# Substitutions in a minibinder against a Micromonospora sigma factor

A phenylalanine, followed closely in sequence by a tryptophan-rich loop, marked the binding site on this target, a sigma factor from Micromonospora. The rest of the site lay along helices that mixed arginines with hydrophobic side chains. The binder had 67 residues and approached it with two helices joined by a loop.

Target sequence: MIDEYDFDRCYEVYYPRLVQLAYTSTGDPASAHAIAQTAFREAWRHWNLLSAADPIGWLRQRVVSLSAARHGSPDATRPAPGLDPRPPLTAAQLRNQARHGFAAWLPAWWRRPRID

Starting binder sequence: SEEALRKLRADAEETREDIAAIEEKLERGDLSEEQRREAEIMLRDHQSSLPSLQSLIRLAEAKLRAA

This is the structural model for those sequences.
């Protein structure tokens, strides 16, 4: 599909920039990758609409809002672990994840009956 | 398109339901310290999605008016 190709190119080219943006705000590589991946999954879910407008601008704003929502301010006085900005998932793997709603990302303990 | 708008509105409703479910989990107080931290992160992420979805809804509505 041509839409998948356009998305995959966007992901490959811009993911490193967006994860670095999230890292500037959070100071934590794991959080930065989680934020960037969430933003790109949401972008794929709405790609038909976004691709006709400004998908990169939307992605930047979404990363900013996700970073702010985590309440994490980077501690500029403490060294942070190095960030590997490469996407940990292929574009195809990320698109497959975006098919699933909220329940697919719930922790294993979420829906189990109360125990111990 | 109308399909895109319908999907966005469904996503917003699901997000509101998810927020309510996460808030209920946090209120009951039977979470471990790590589980509570995970739930609070999830809550913050979901809460931030509502304005983003509303912005996309506005965009989809504008495109339908232009058609």

All structures were computer models, and the effects on binding were predicted from them rather than measured. Each design was made from, and compared with, the best binder so far, called the incumbent.

## 1. His46Asn/Lys63Ala

On the binder's second helix, His46 rested against target Phe102, and Lys63 against target Leu49. The predicted effect of His46Asn/Lys63Ala was to reduce binding, so the starting binder remained the incumbent. Both shorter side chains hardly reached their partners, and binder Met42 also lost Phe102. Lost packing was the likely cause, though neither substitution was tested alone.

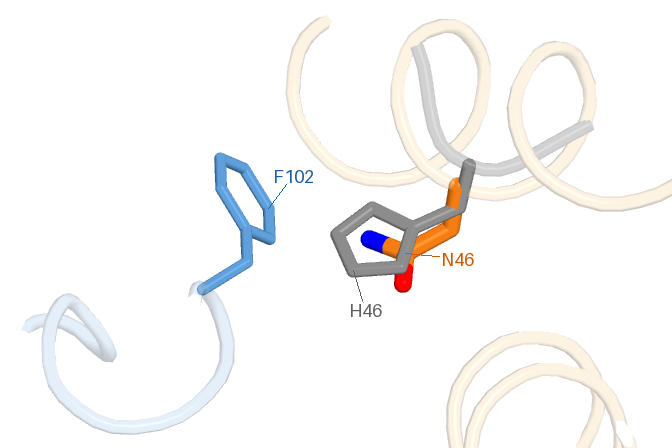
His46Asn beside target Phe102, with the old side chain in gray, the new one in orange and the target in blue. Dashes in these pictures mark polar contacts in a single prediction; the description keeps to bonds found in a majority of the models.

## 2. His46Arg

Binder His46, which lay against target Phe102, next became arginine. His46Arg left the design a stronger predicted binder, and it became the incumbent. Arginine kept the Phe102 contact, perhaps because its long chain and flat guanidinium group suited an aromatic ring, but the contacts alone did not explain the gain.

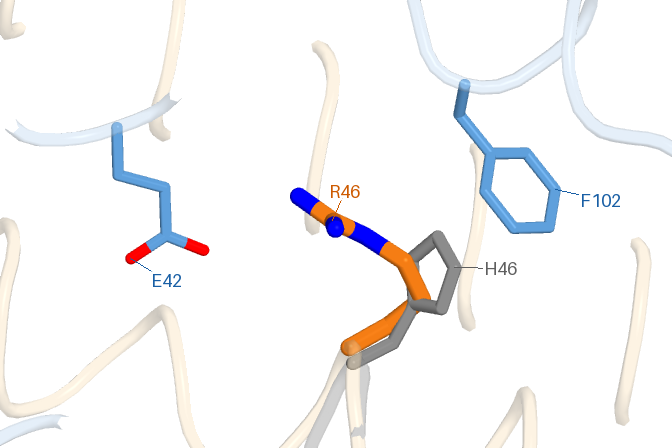
His46Arg with target Glu42 and Phe102.

## 3. Lys7Trp

Lys7, on the binder's first helix, hydrogen-bonded to the backbone of target Arg45. With Lys7Trp in place, the binder was predicted to underperform the incumbent. The tryptophan found no lasting contact with the target, so the hydrogen bond was apparently given up for nothing.

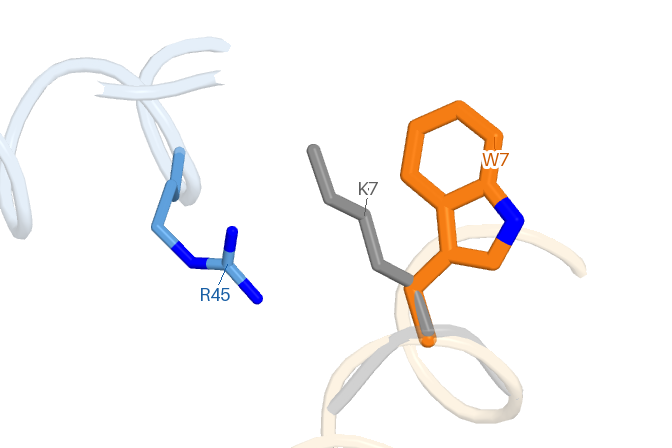
Lys7Trp with target Arg45.

## 4. Lys25Tyr/Ala60Val

Binder Lys25 lay along target Trp110 and hydrogen-bonded to its backbone, while binder Ala60 touched target Leu49. Introduced together, Lys25Tyr/Ala60Val lowered the computed affinity. The tyrosine met target Trp109 and Trp110 without the hydrogen bond, and the valine stayed on Leu49. Binder Leu31, Glu38 and Leu59 lost their packing against target Trp109, Pro107 and Leu49, respectively, suggesting that added bulk at either position disturbed its neighbours.

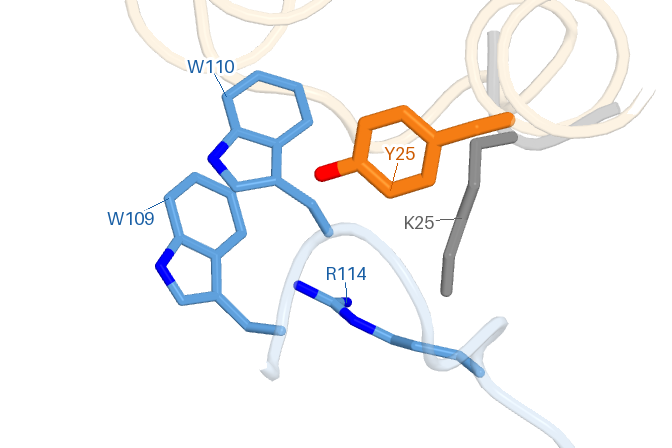
Lys25Tyr with target Trp109, Trp110 and Arg114.

## 5. Leu31Glu

Leu31, in the binder's loop, leaned on target Trp109. As a variant of the incumbent, Leu31Glu was predicted to bind about equally well and was not kept. The glutamate only grazed Trp109, while binder Met42 gained a contact with target Leu106 that may have offset the loss.

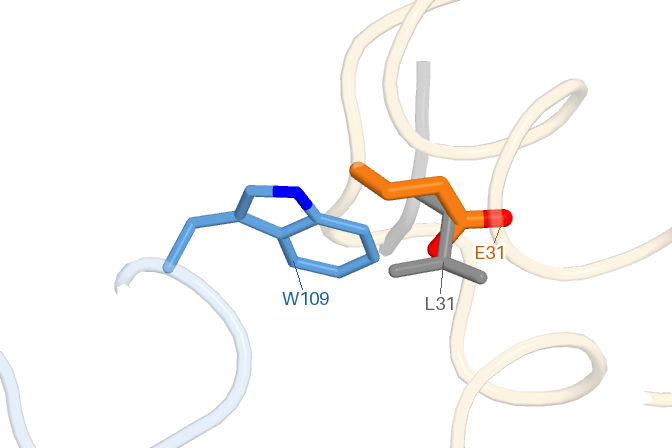
Leu31Glu with target Trp109.

## 6. Gln35Ala

Gln35, early in the binder's second helix, also touched target Trp109. Gln35Ala did essentially nothing to predicted binding, and the incumbent stayed. Alanine still reached Trp109, and binder Ala21 picked up target Trp110, so the glutamine's amide seemed dispensable.

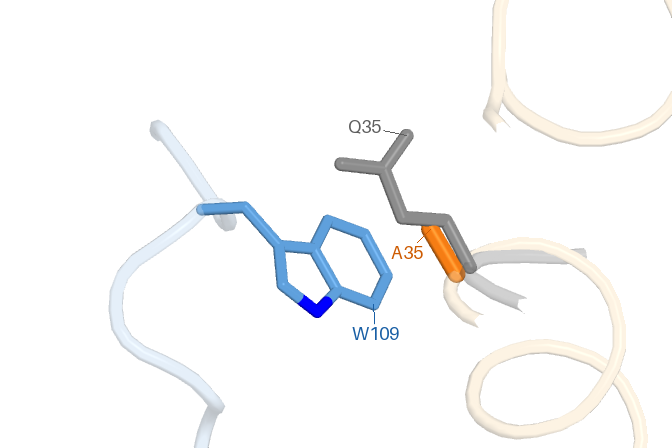
Gln35Ala with target Trp109.

## 7. Asp45Trp/Leu53Tyr

Binder Asp45 formed a salt bridge with target Arg70 and sat against target Leu66, while binder Leu53 only brushed target His46. Asp45Trp/Leu53Tyr left the binder far weaker in the prediction. The tryptophan contacted target Ala34, Ile35, Leu66 and Ala69 and hydrogen-bonded to the Leu66 backbone, and the tyrosine settled against target His46. The added packing probably could not repay the lost salt bridge, although the tyrosine may have shared the blame.

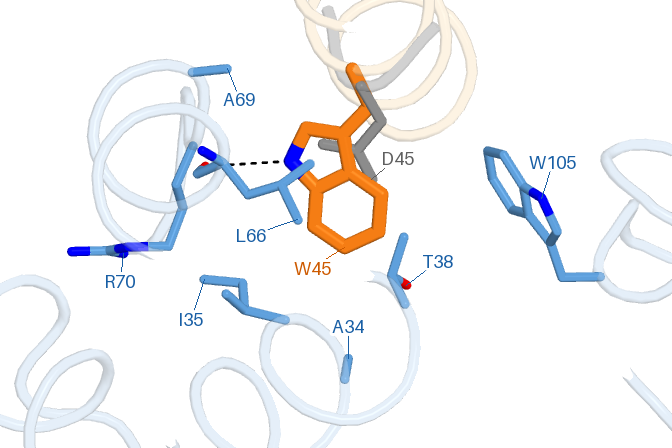
Asp45Trp among target residues including Ala34, Ile35, Leu66, Ala69 and Arg70.

## 8. Leu8Tyr/Asp45His

This design changed binder Leu8, which touched target His46, together with binder Asp45, the partner of target Arg70 and Leu66. With Leu8Tyr/Asp45His in place, the binder was expected to fall far short of the incumbent. It could not be placed reliably on the target, so its contacts were unknown. Losing the salt bridge would again fit, but so would crowding by the tyrosine.

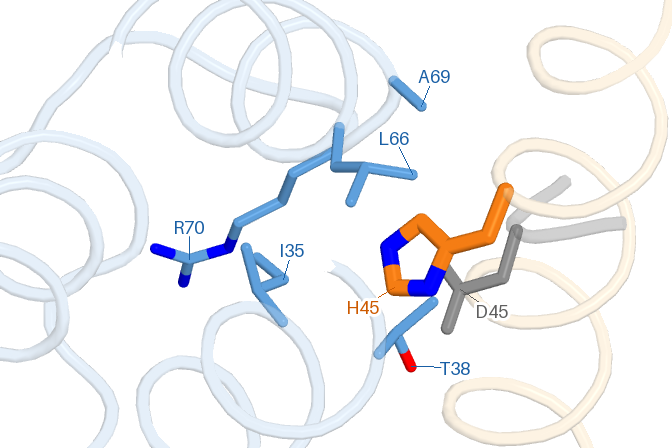
Asp45His with target Ile35, Thr38, Leu66, Ala69 and Arg70.

## 9. Ser52Phe/Leu59Arg

On the binder's second helix, Ser52 touched target Arg62, and Leu59 touched target Leu49. Introduced into the binder, Ser52Phe/Leu59Arg improved the predicted affinity, and both substitutions joined His46Arg in the incumbent. The phenylalanine spread across target Trp58, Gln61, Arg62 and Ser65. The new arginine held on to Leu49, although binder Ala60 and Lys63 lost it. The ring plausibly covered surface that serine had left open, but its contribution was not separated from the arginine's.

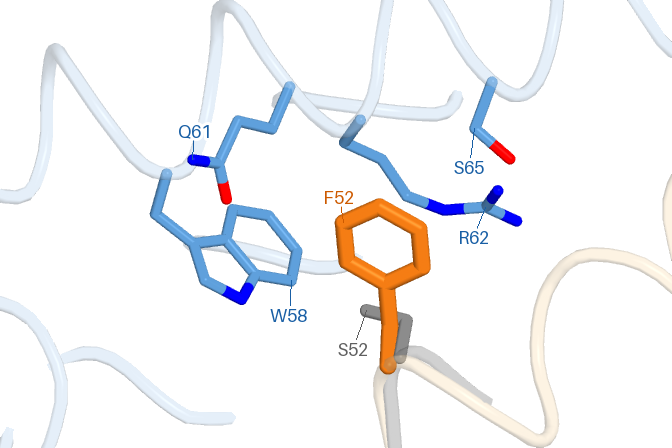
Ser52Phe with target Trp58, Gln61, Arg62 and Ser65.

## 10. Leu64Ile

Leu64, near the binder's C-terminus, had no consistent contact with the target. The Leu64Ile variant was modelled as a similarly effective binder and was not adopted. Isoleucine likewise stayed clear of the interface, which probably explained the lack of effect.

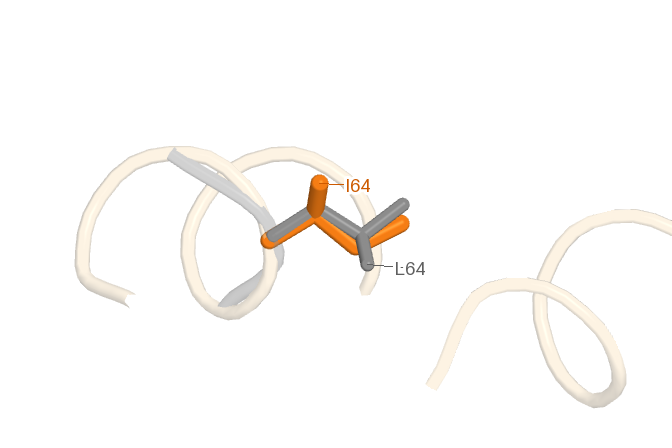
Leu64Ile, with no target residue near enough to be drawn.

## 11. Lys7Leu

Binder Lys7, hydrogen-bonded to the backbone of target Arg45, this time became leucine. Lys7Leu made almost no difference to computed binding, and lysine was retained. Leucine lost the hydrogen bond but nestled against target Arg45 and His46, apparently supplying the compensation that tryptophan had not.

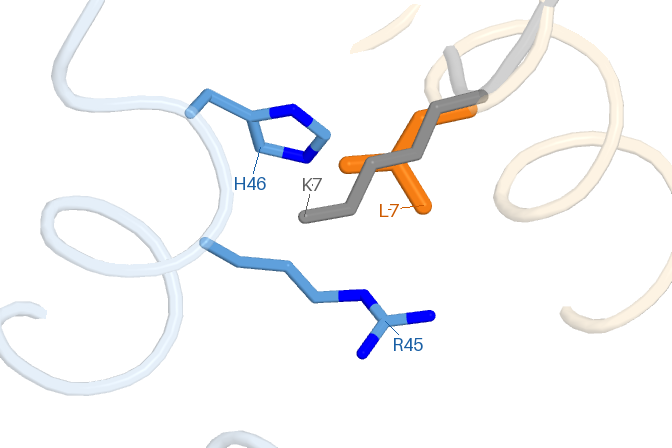
Lys7Leu with target Arg45 and His46.

## 12. Asp11Ser/Glu14Asn

Binder Asp11 formed a salt bridge with target Arg45 and both touched and hydrogen-bonded to target His46. Binder Glu14 only skimmed target Gly101 and Phe102. Asp11Ser/Glu14Asn left the design a much weaker predicted binder. No dependable model of the complex emerged. Removal of the Asp11 salt bridge was a likely cause, though both acidic groups went at once.

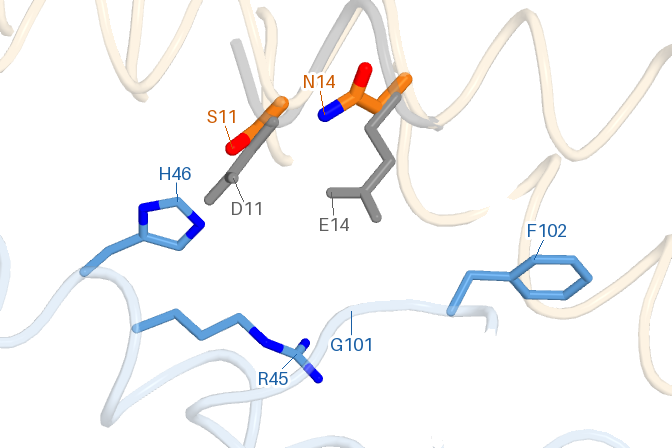
Asp11Ser/Glu14Asn with target Arg45, His46, Gly101 and Phe102.

## 13. Asp18Asn

Asp18, on the binder's first helix, sat against target Phe102. With Asp18Asn in place, the binder outperformed the incumbent in the prediction and replaced it. Asparagine kept the Phe102 contact, and binder Asp30 now reached target Arg114. Binder Arg46 gained a salt bridge with target Glu42, while also coming near the like charge of target Arg62. A neutral amide was probably easier to bury beside the ring, and removing the charge may have freed Arg46 to pair with the target.

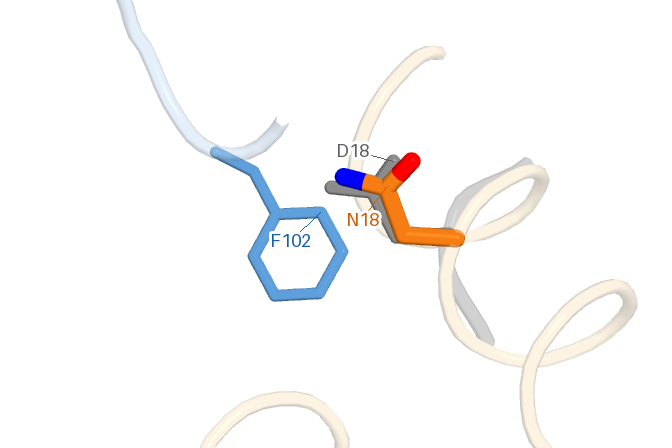
Asp18Asn with target Phe102.

## 14. Asp11His

Binder Asp11, the partner of target Arg45 and His46, was now changed alone. The modelled effect of Asp11His was to reduce binding. Histidine touched and hydrogen-bonded to both partners but lost the salt bridge, and binder Glu14 paired with Arg45 instead. Binder Asp30, Arg46 and Leu53 slipped off target Arg114, Phe102 and His46, respectively. This suggested that the negative charge served best at position 11 itself.

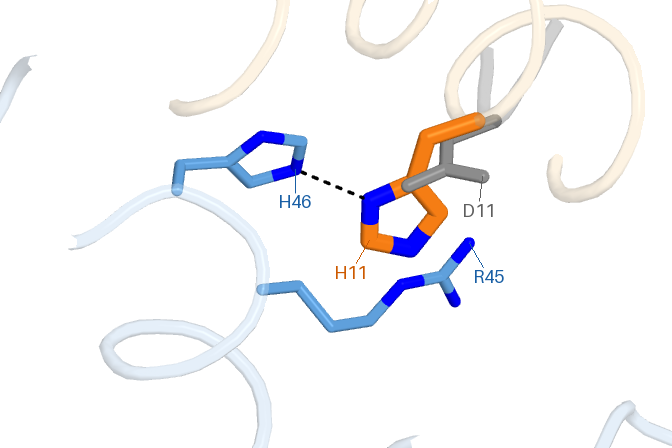
Asp11His with target Arg45 and His46.

## 15. Ser48Glu

Ser48, midway along the binder's second helix, hydrogen-bonded to target Arg62. Introduced into the binder, Ser48Glu severely compromised the expected affinity. The binder's position on the target became uncertain, leaving no contacts to interpret. Although glutamate could pair with arginine in principle, it may have been too large for this spot.

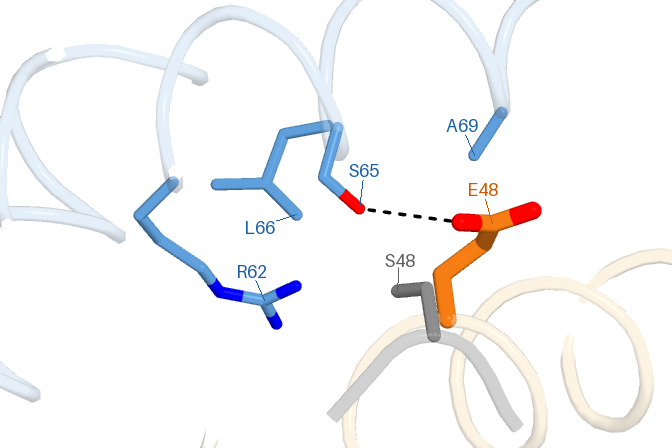
Ser48Glu with target Arg62, Ser65, Leu66 and Ala69.

## 16. Glu38Trp

Binder Glu38 lay against target Pro107 and Trp109 and hydrogen-bonded to the latter. As a variant of the incumbent, Glu38Trp was a weaker predicted binder. The tryptophan touched target Leu106, Pro107, Trp109 and Trp110 but lacked the hydrogen bond. Binder Met42 lost Pro107 and Trp110, and binder Asp11 lost its packing against target His46. The ring seemed to take over surface that Met42 had already covered.

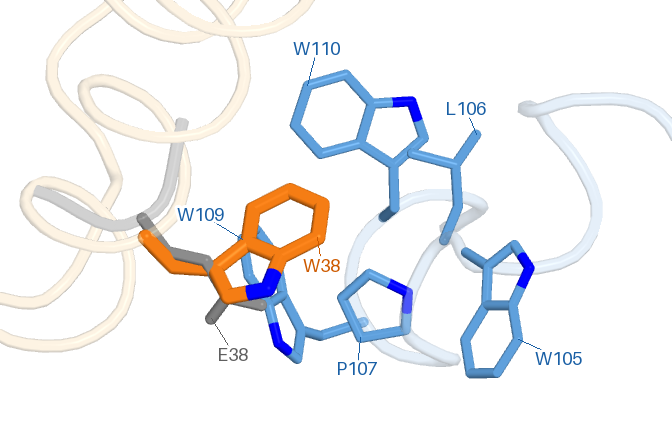
Glu38Trp with target Trp105, Leu106, Pro107, Trp109 and Trp110.

## 17. Ile41Trp

Binder Ile41 rested on target Arg70. Ile41Trp was predicted to reduce binding sharply. The tryptophan still touched Arg70, but binder Asp45 lost a backbone hydrogen bond to target Arg62, and binder Asp11 no longer packed against target His46. The bulk may have shifted the whole binder, though these changes only partly explained so large a drop.

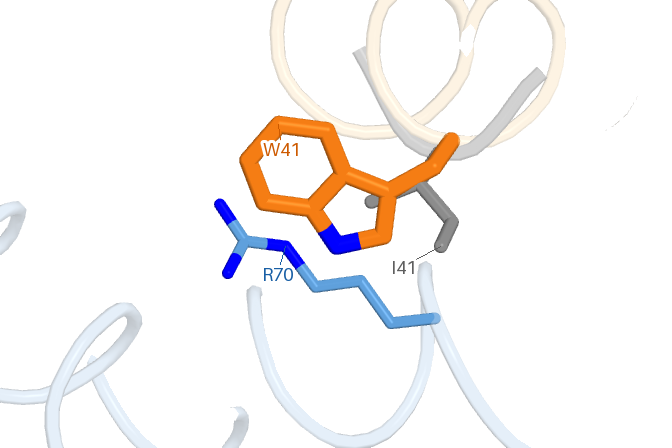
Ile41Trp with target Arg70.

## What the predictions favored

The best binder was design 13, which carried Asp18Asn/His46Arg/Ser52Phe/Leu59Arg. It was predicted to bind far better than the starting binder, and its interface was modelled with confidence.

Final binder sequence: SEEALRKLRADAEETRENIAAIEEKLERGDLSEEQRREAEIMLRDRQSSLPFLQSLIRRAEAKLRAA

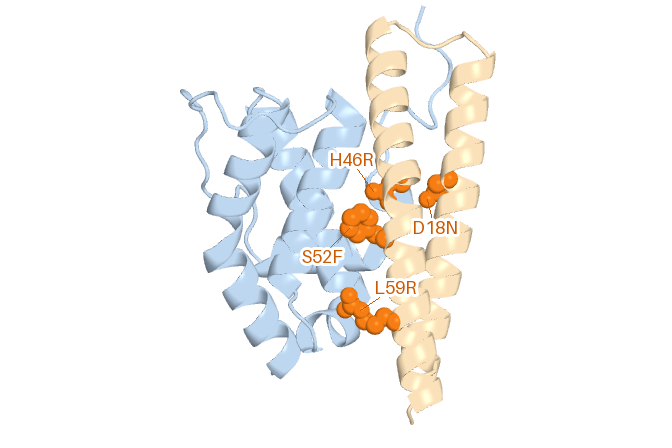
The final complex, with the target in pale blue, the binder in pale orange and the side chains that differ from the start as orange spheres.

Around target Phe102, the predictions favored a neutral amide at binder position 18 and arginine at 46, within reach of target Glu42. Hydrophobic binder residues Ile22 and Met42, never varied, spanned target Phe102 and Trp110. An aromatic ring at binder position 52, facing target Trp58 and Arg62, was favored in combination with arginine at 59.

The predictions also favored keeping the binder's polar anchors: aspartates at 11 and 45 opposite target Arg45 and Arg70, a small serine at 48 for target Arg62, and Lys25 and Glu38 hydrogen-bonded to the target's tryptophan-rich loop. The evidence for positions 25 and 45 came only from paired substitutions. Binder positions 31, 35 and 64 tolerated the changes tried, and position 7 accepted leucine.

The changes to avoid were removing those anchors, placing glutamate at binder position 48, and putting tryptophan at 7, 38 or 41. Covering more target surface did not improve predicted binding when it cost an existing salt bridge or hydrogen bond.